The target was a bacterial protein containing the N-terminal domain of the thiol:disulfide interchange protein DsbD. Its binding site consisted mostly of loops, with a short stretch of helix and a few strand residues, and mixed aromatic side chains with charged ones.

Target sequence: MGKLLVCSLGCLLWGVSSSVWSQGFSRPDLFENSPTPDLPKLEFQAALVPEITTPGAETELRIQIVIPTGWHIYSIKPADEFGPEPTRLTLLSNHEIVTPLQESPPVRFYDEAFAQELSIHQYGLELRLRIRVALNHPLGYDKIQANLAYQICDNRICAPLQTQILATPIIVQSDS

Starting design, a three-helix minibinder of 79 residues: MSLEERLREFDEKVSEAIEVLKEYEENPSDEELQEEAEELIDELKEQAKYLKTDSQKAPMIARMLREFEEIYEKIKARN

Co-folded model of the target and the binder:
């Protein structure tokens, strides 16, 4: 009596080469309307540490960003070319940038929206930029201005690229 | 050009890239198809720069571009 020993499935694979397309490329519908969530509001706080400076002295621009629960923004370090827009800070004031922009440590996170592991910030981000006050800067009260650019996403969608101008006082005194 | 017009042009180029990549898969040693596929993917990446910053579709576009690059690299590796 023959038992169920016939396995015909293995023979069906002879002569068939695997297609790279068979692994589930799906063409998204770029024109399908998706619900748009309310655009989240970030809170920003900028400070210069120290705020009281002299011409030629170094000081540090510190920016604190509060990120709403359920949303995230990205590291200042670029993802690959298929990733989200990185967080950027551009100094608008005429001072020398001394060191590269620094960020509080991001976390590695599987971003379902981009279907890849990315470096993100949740809840908060601190940015630090060291500058040298211009040697020819007038004494007295002024402002340091910077432009922050960021992309904020939840697990499904992103807002368009956002920009925010930040300003904080600087006091330039003589070196006495 | 409006975002919708940019999305429509991008989608048409995607159709072209799919066809060329399927032809390239059938003949992975064909240098002309390899060059054509690479050029189409590069053009898609260039168009996407403006869509990623201005569109709520940014993650969807990014995922599709990554899949195109992976497909291209897998075919190229067979050569």
């Amino acid at each position: 009596m023959g038992k169920l020993l016939v396995c015909s499935l293995g023979c069906l694979l002879w002569g068939v080469s695997s297609s790279v397309w068979s692994q589930g490329f799906s063409r998204p519908d770029l024109f399908e309307n998706s619900p748009t969530p309310d655009l989240p509001k970030l809170e920003f706080q900028a400070a210069l540490v120290p705020e009281i400076t002299t011409p030629g002295a170094e000081t540090e621009l510190r920016i604190q960003i509060v990120i709403p629960t359920g949303w995230h923004i990205y590291s200042i370090k670029p993802a690959d070319e298929f990733g989200p827009e990185p967080t950027r800070l551009t100094l608008l004031s005429n001072h020398e940038i001394v060191t590269p922009l620094q960020e509080s440590p991001p976390v590695r996170f599987y971003d379902e929206a981009f279907a890849q592991e990315l470096s993100i910030h949740q809840y908060g981000l601190e940015l630090r930029l060291r500058i040298r006050v211009a040697l020819n800067h007038p004494l007295g009260y002024d402002k340091i201005q910077a432009n922050l650019a960021y992309q904020i996403c939840d697990n499904r969608i992103c807002a368009p690229l956002q920009t925010q101008i930040l300003a904080t006082p600087i006091i330039v005194q003589s070196d006495s | 050009m409006s975002l919708e017009e940019r999305l429509r042009e991008f989608d048409e180029k995607v159709s072209e890239a799919i066809e060329v990549l399927k032809e390239y898969e059938e003949n992975p040693s064909d240098e002309e198809l390899q060059e054509e596929a690479e050029e189409l993917i590069d053009e898609l990446k260039e168009q996407a720069k403006y869509l990623k910053t201005d569109s709520q579709k940014a993650p969807m576009i990014a995922r599709m571009l990554r899949e195109f690059e992976e497909i291209y690299e897998k075919i190229k590796a067979r050569n």

All structures and binding outcomes here were computed, and none rests on a measurement. Each trial made one replacement in the baseline, meaning the best binder up to that point.

In trial 1, T53K in helix 2 left predicted affinity about level. Threonine had rested against target E85 and L161. Lysine kept the E85 contact but met L161 through a hydrogen bond between backbones, and it was not carried forward.

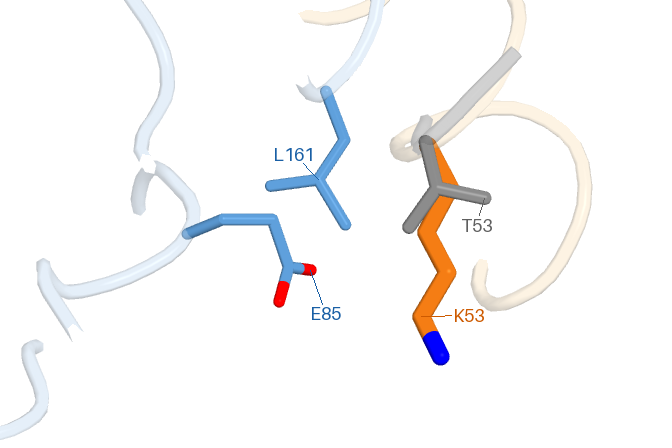
T53K beside target E85 and L161, with the old side chain in gray, the new one in orange and target residues in blue. The close-ups each come from a single predicted structure, whose polar contacts are dashed; the text goes by what most predictions agree on, which may be fewer bonds.

Trial 2, R66K in helix 3, was expected to bind much like the baseline. Arginine had lain against target F82, whereas lysine only grazed target A115. Binder A48 now reached F82, which may have compensated, and arginine stayed.

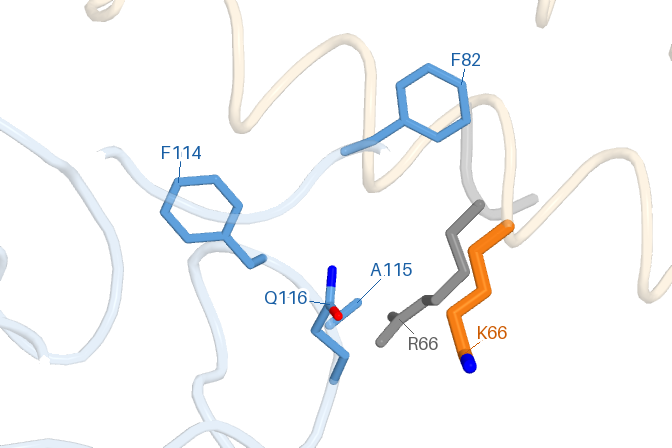
R66K with target F82, F114, A115 and Q116.

With K74A in trial 3, predicted affinity held steady. Both residues touched target V20 from late in helix 3, suggesting that this hydrophobic contact needed neither the length nor the charge of lysine. The baseline was unchanged.

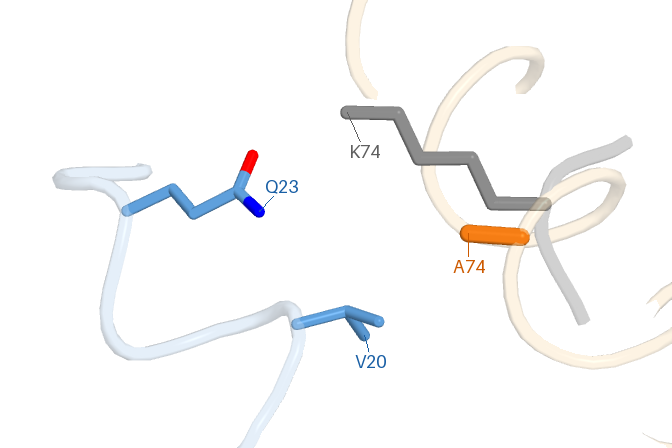
K74A near target V20 and Q23.

Trial 4 placed R8I in helix 1, with no appreciable change in predicted affinity. Isoleucine lay against target F31 as arginine had. A wholly nonpolar side chain apparently offered the ring no advantage, and it was not kept.

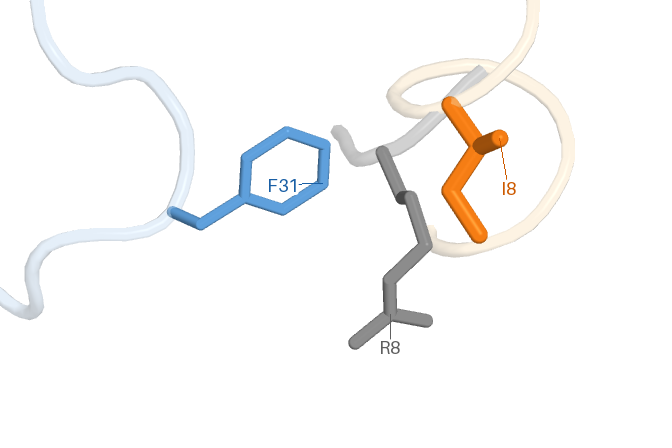
R8I next to target F31.

R8A, in trial 5, was also expected to bind about as well as the baseline. Alanine scarcely reached target F31, so the packing supplied by arginine seemed dispensable, perhaps because binder L7 and D11 also met that ring. The starting design remained the baseline.

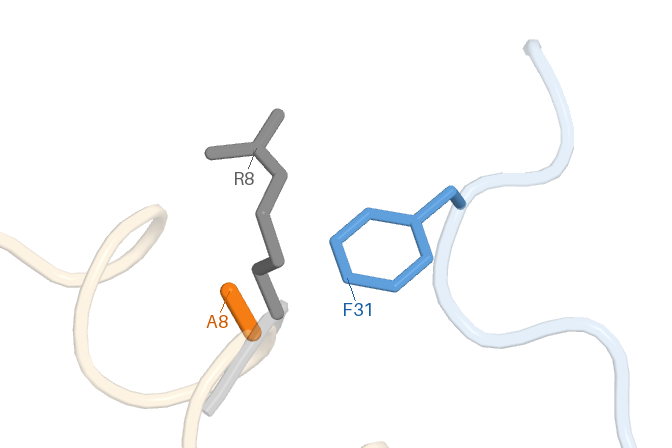
R8A next to target F31.

In trial 6, V14Y in helix 1 made little difference to predicted affinity. Tyrosine, like valine, leaned on target R27. Binder K52 gained a salt bridge to target E85, while binder M64 and E67 lost contact with target F25. Such gains and losses may have cancelled, and valine was retained.

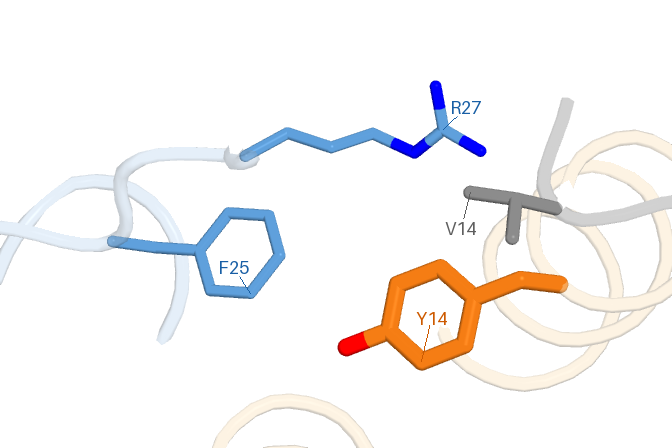
V14Y with target F25 and R27.

Predicted affinity stayed about the same in trial 7, which tested A62I in helix 3. Both side chains contacted target F82 and F114. Phenylalanines generally suit a hydrophobic partner, but the extra, branched bulk of isoleucine brought no evident benefit and was not adopted.

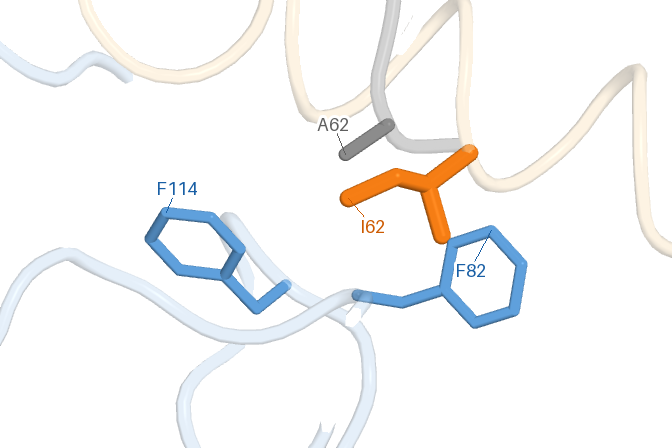
A62I with target F82 and F114.

Trial 8 introduced F68M in helix 3, and predicted affinity rose. Methionine took over the contact that phenylalanine had made with target F25. Elsewhere, binder I18 and M64 reached target R27 and binder I61 reached target L30, although binder R63 lost its hydrogen bonds to the backbone of target E112 and A113. A flexible side chain in place of a rigid ring may have let the target loop carrying F25 settle more closely against the helices. The I18 and I61 contacts had also appeared with A62I, however, so they alone were unlikely to explain the gain. F68M entered the baseline.

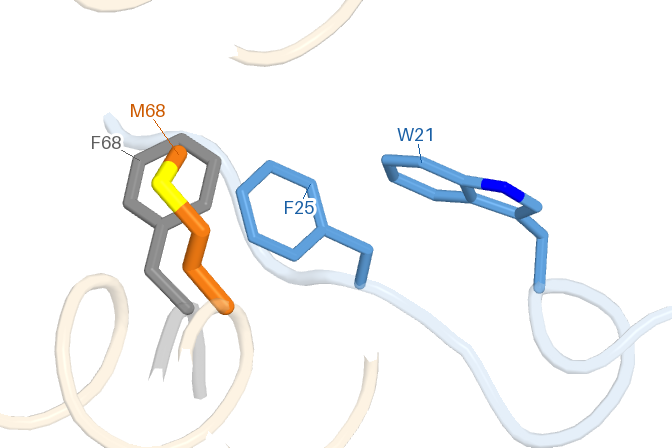
F68M beside target W21 and F25.

The K22L variant of trial 9 was expected to be a weaker binder. Leucine, like lysine, lay against target W21 from helix 1, so the local contact did not explain the decline. Farther away, binder T53 lost its packing and backbone hydrogen bond with target L161, and binder A62 parted from target F114. A shift in how the binder sat may have been responsible, and lysine was kept.

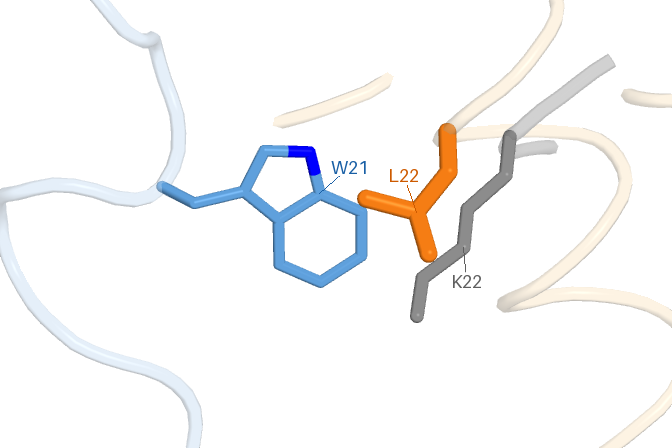
K22L next to target W21.

In trial 10, I71F in helix 3 made predicted affinity fall sharply. Isoleucine had nestled among target V20, W21 and F25. The phenylalanine variant could not be placed reliably on the target, leaving no new contacts to interpret. One plausible reading was that the larger, flat ring did not fit a hydrophobic cluster that isoleucine already filled. The replacement was discarded.

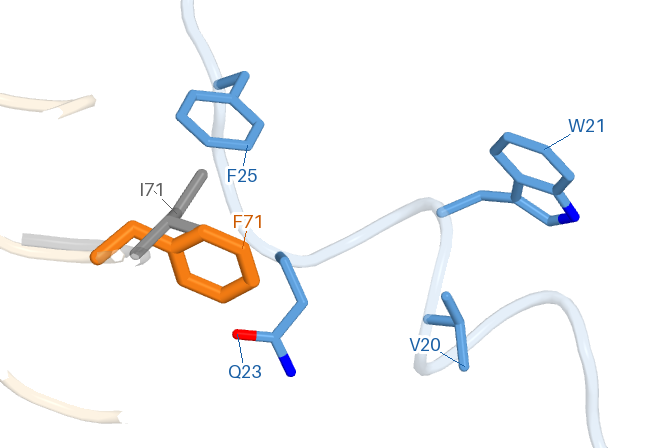
I71F with target V20, W21, Q23 and F25.

Trial 11 tested A62M, which was expected to give a stronger binder. Methionine contacted target F82 and F114, as alanine had. Binder Q56 and R66 gained hydrogen bonds to the target backbone at C158 and A115, respectively, while packing was lost between binder L7 and target L30 and between binder K45 and target E81. Since isoleucine had made no difference here, the reach and flexibility of an unbranched chain may have mattered more than hydrophobicity alone, although the two were tested on different baselines. The baseline became A62M/F68M.

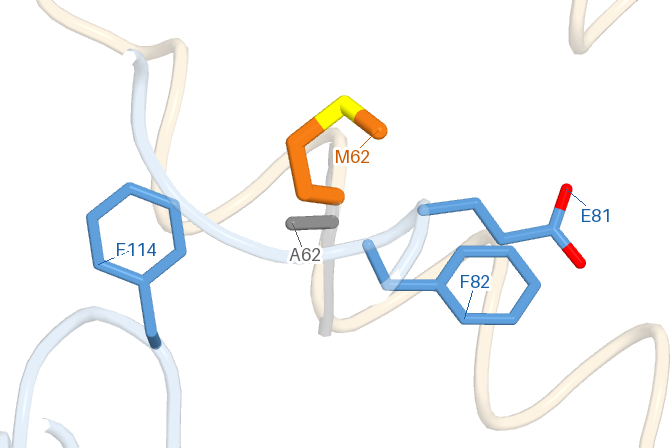
A62M beside target E81, F82 and F114.

M60W in helix 3, the replacement in trial 12, left predicted affinity essentially where it was. Methionine had touched target P28. Tryptophan kept that contact, extended to target A113 and formed a hydrogen bond to the backbone of target R156. The added contacts brought no evident net benefit, and methionine stayed.

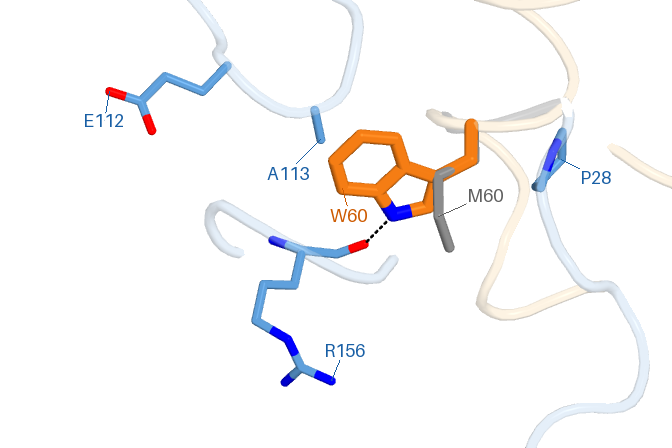
M60W with target P28, E112, A113 and R156.

In trial 13, R8Y was expected to bind about as strongly as the baseline. Tyrosine met target F31 just as arginine had, and it was not kept. With charged, aliphatic, small and aromatic residues all faring alike, binder position 8 appeared to contribute little through its side chain.

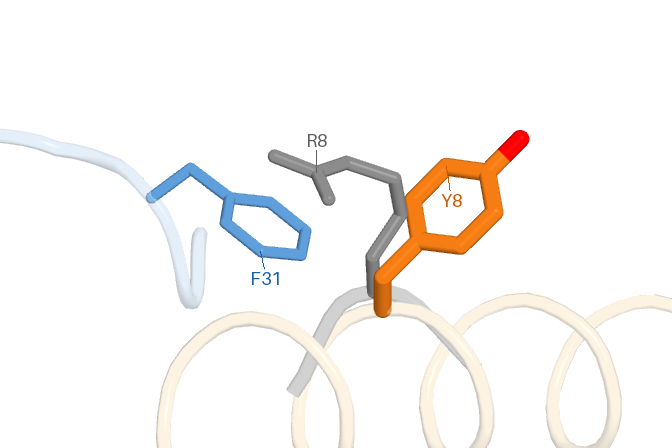
R8Y next to target F31.

Trial 14 made the replacement T53F, and predicted affinity fell. Threonine had contacted target E85 and L161 and shared a backbone hydrogen bond with the latter. Phenylalanine gave these up and lay against target L30 instead. Neighboring binder K52 also lost its salt bridge to target E85 and its hydrogen bond to the backbone of target G83. The ring may have drawn this end of helix 2 away from its polar partners, a loss that new hydrogen bonds from binder S55 to target C158 apparently did not repay. The baseline was unchanged.

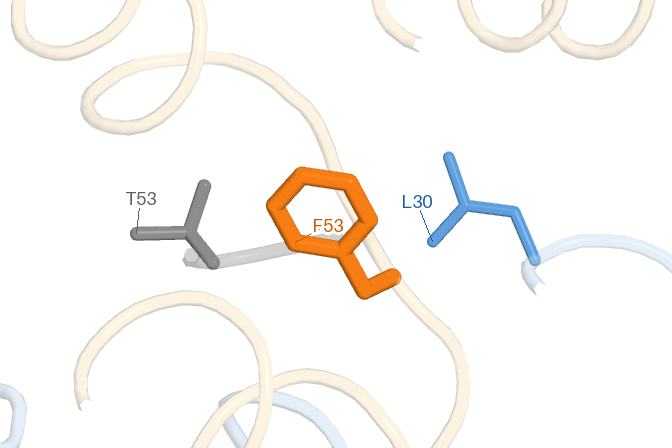
T53F with target L30, the old binder laid onto the new pose.

With S15D in helix 1, trial 15 showed no real movement in predicted affinity. The hydrogen bond from serine to target R27 became a salt bridge from aspartate. The charges were complementary, but binder I18 lost its contact with R27, and this or the cost of removing water from a carboxylate may have offset the pairing. Serine was retained.

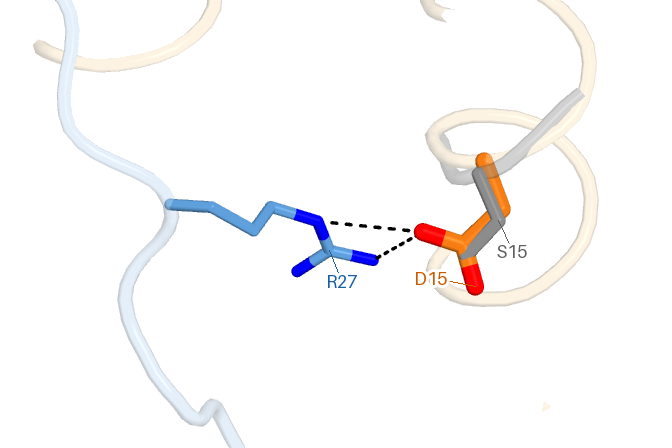
S15D next to target R27.

Trial 16 applied T53K to the A62M/F68M baseline, and predicted affinity rose. Lysine preserved the contacts of threonine with target E85 and L161, including the backbone hydrogen bond to L161, so the contacts did not explain the gain. Its positive charge may have suited the acidic E85, though it formed no salt bridge. Because the same replacement had been neutral in trial 1, any such benefit presumably depended on how the binder sat once the two new methionines were present. T53K was carried forward.

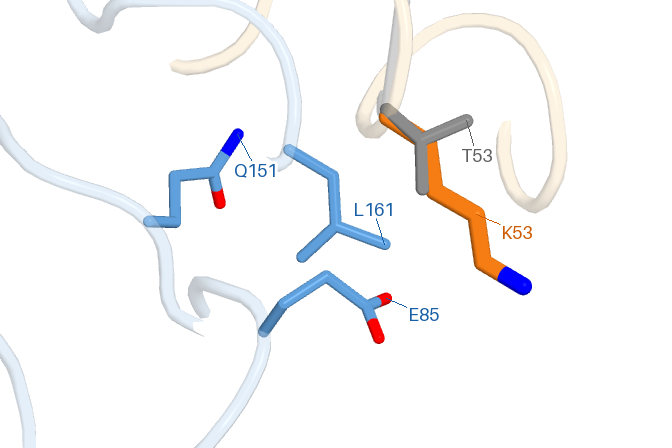
T53K beside target E85, Q151 and L161.

The best design overall was T53K/A62M/F68M. It had a confidently modelled interface and was expected to be a far stronger binder than the starting design.

Final sequence: MSLEERLREFDEKVSEAIEVLKEYEENPSDEELQEEAEELIDELKEQAKYLKKDSQKAPMIMRMLREMEEIYEKIKARN

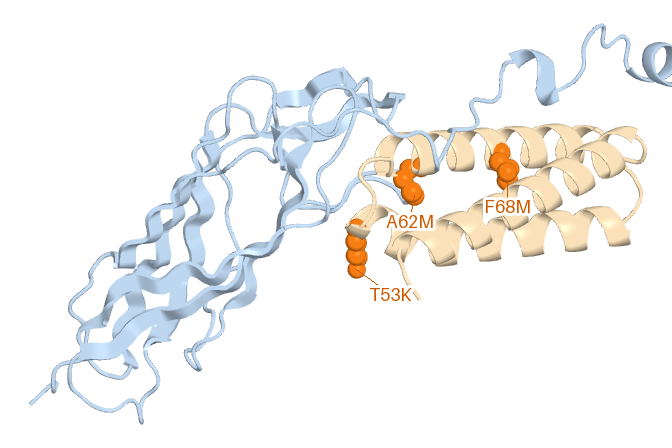
The whole final complex, with the target in pale blue, the binder in pale orange and the side chains of T53K/A62M/F68M as orange spheres.

Taken together, the predictions favored a binder that covered two aromatic regions of the target with well-fitting nonaromatic side chains. At target V20, W21 and F25, this meant isoleucine at binder position 71 and flexible methionine at 68, alongside binder I18, L21 and K22. At target F82 and F114, it meant a long, unbranched methionine at binder position 62. Polar contacts accompanied this packing: binder D11 and S15 engaged target R27, binder K52 paired with target E85, and binder K53 and Q56 made backbone hydrogen bonds to target L161 and C158. Lysine was preferred at position 53 only with the methionines in place, and the roles of positions never varied were inferred from contacts alone.

The predictions disfavored phenylalanine at binder positions 53, 68 and especially 71, as well as leucine in place of binder K22. Binder positions 8, 14, 15, 60, 66 and 74 tolerated the replacements tried, but added bulk, an extra hydrogen bond or a new salt bridge there was not enough to raise predicted affinity.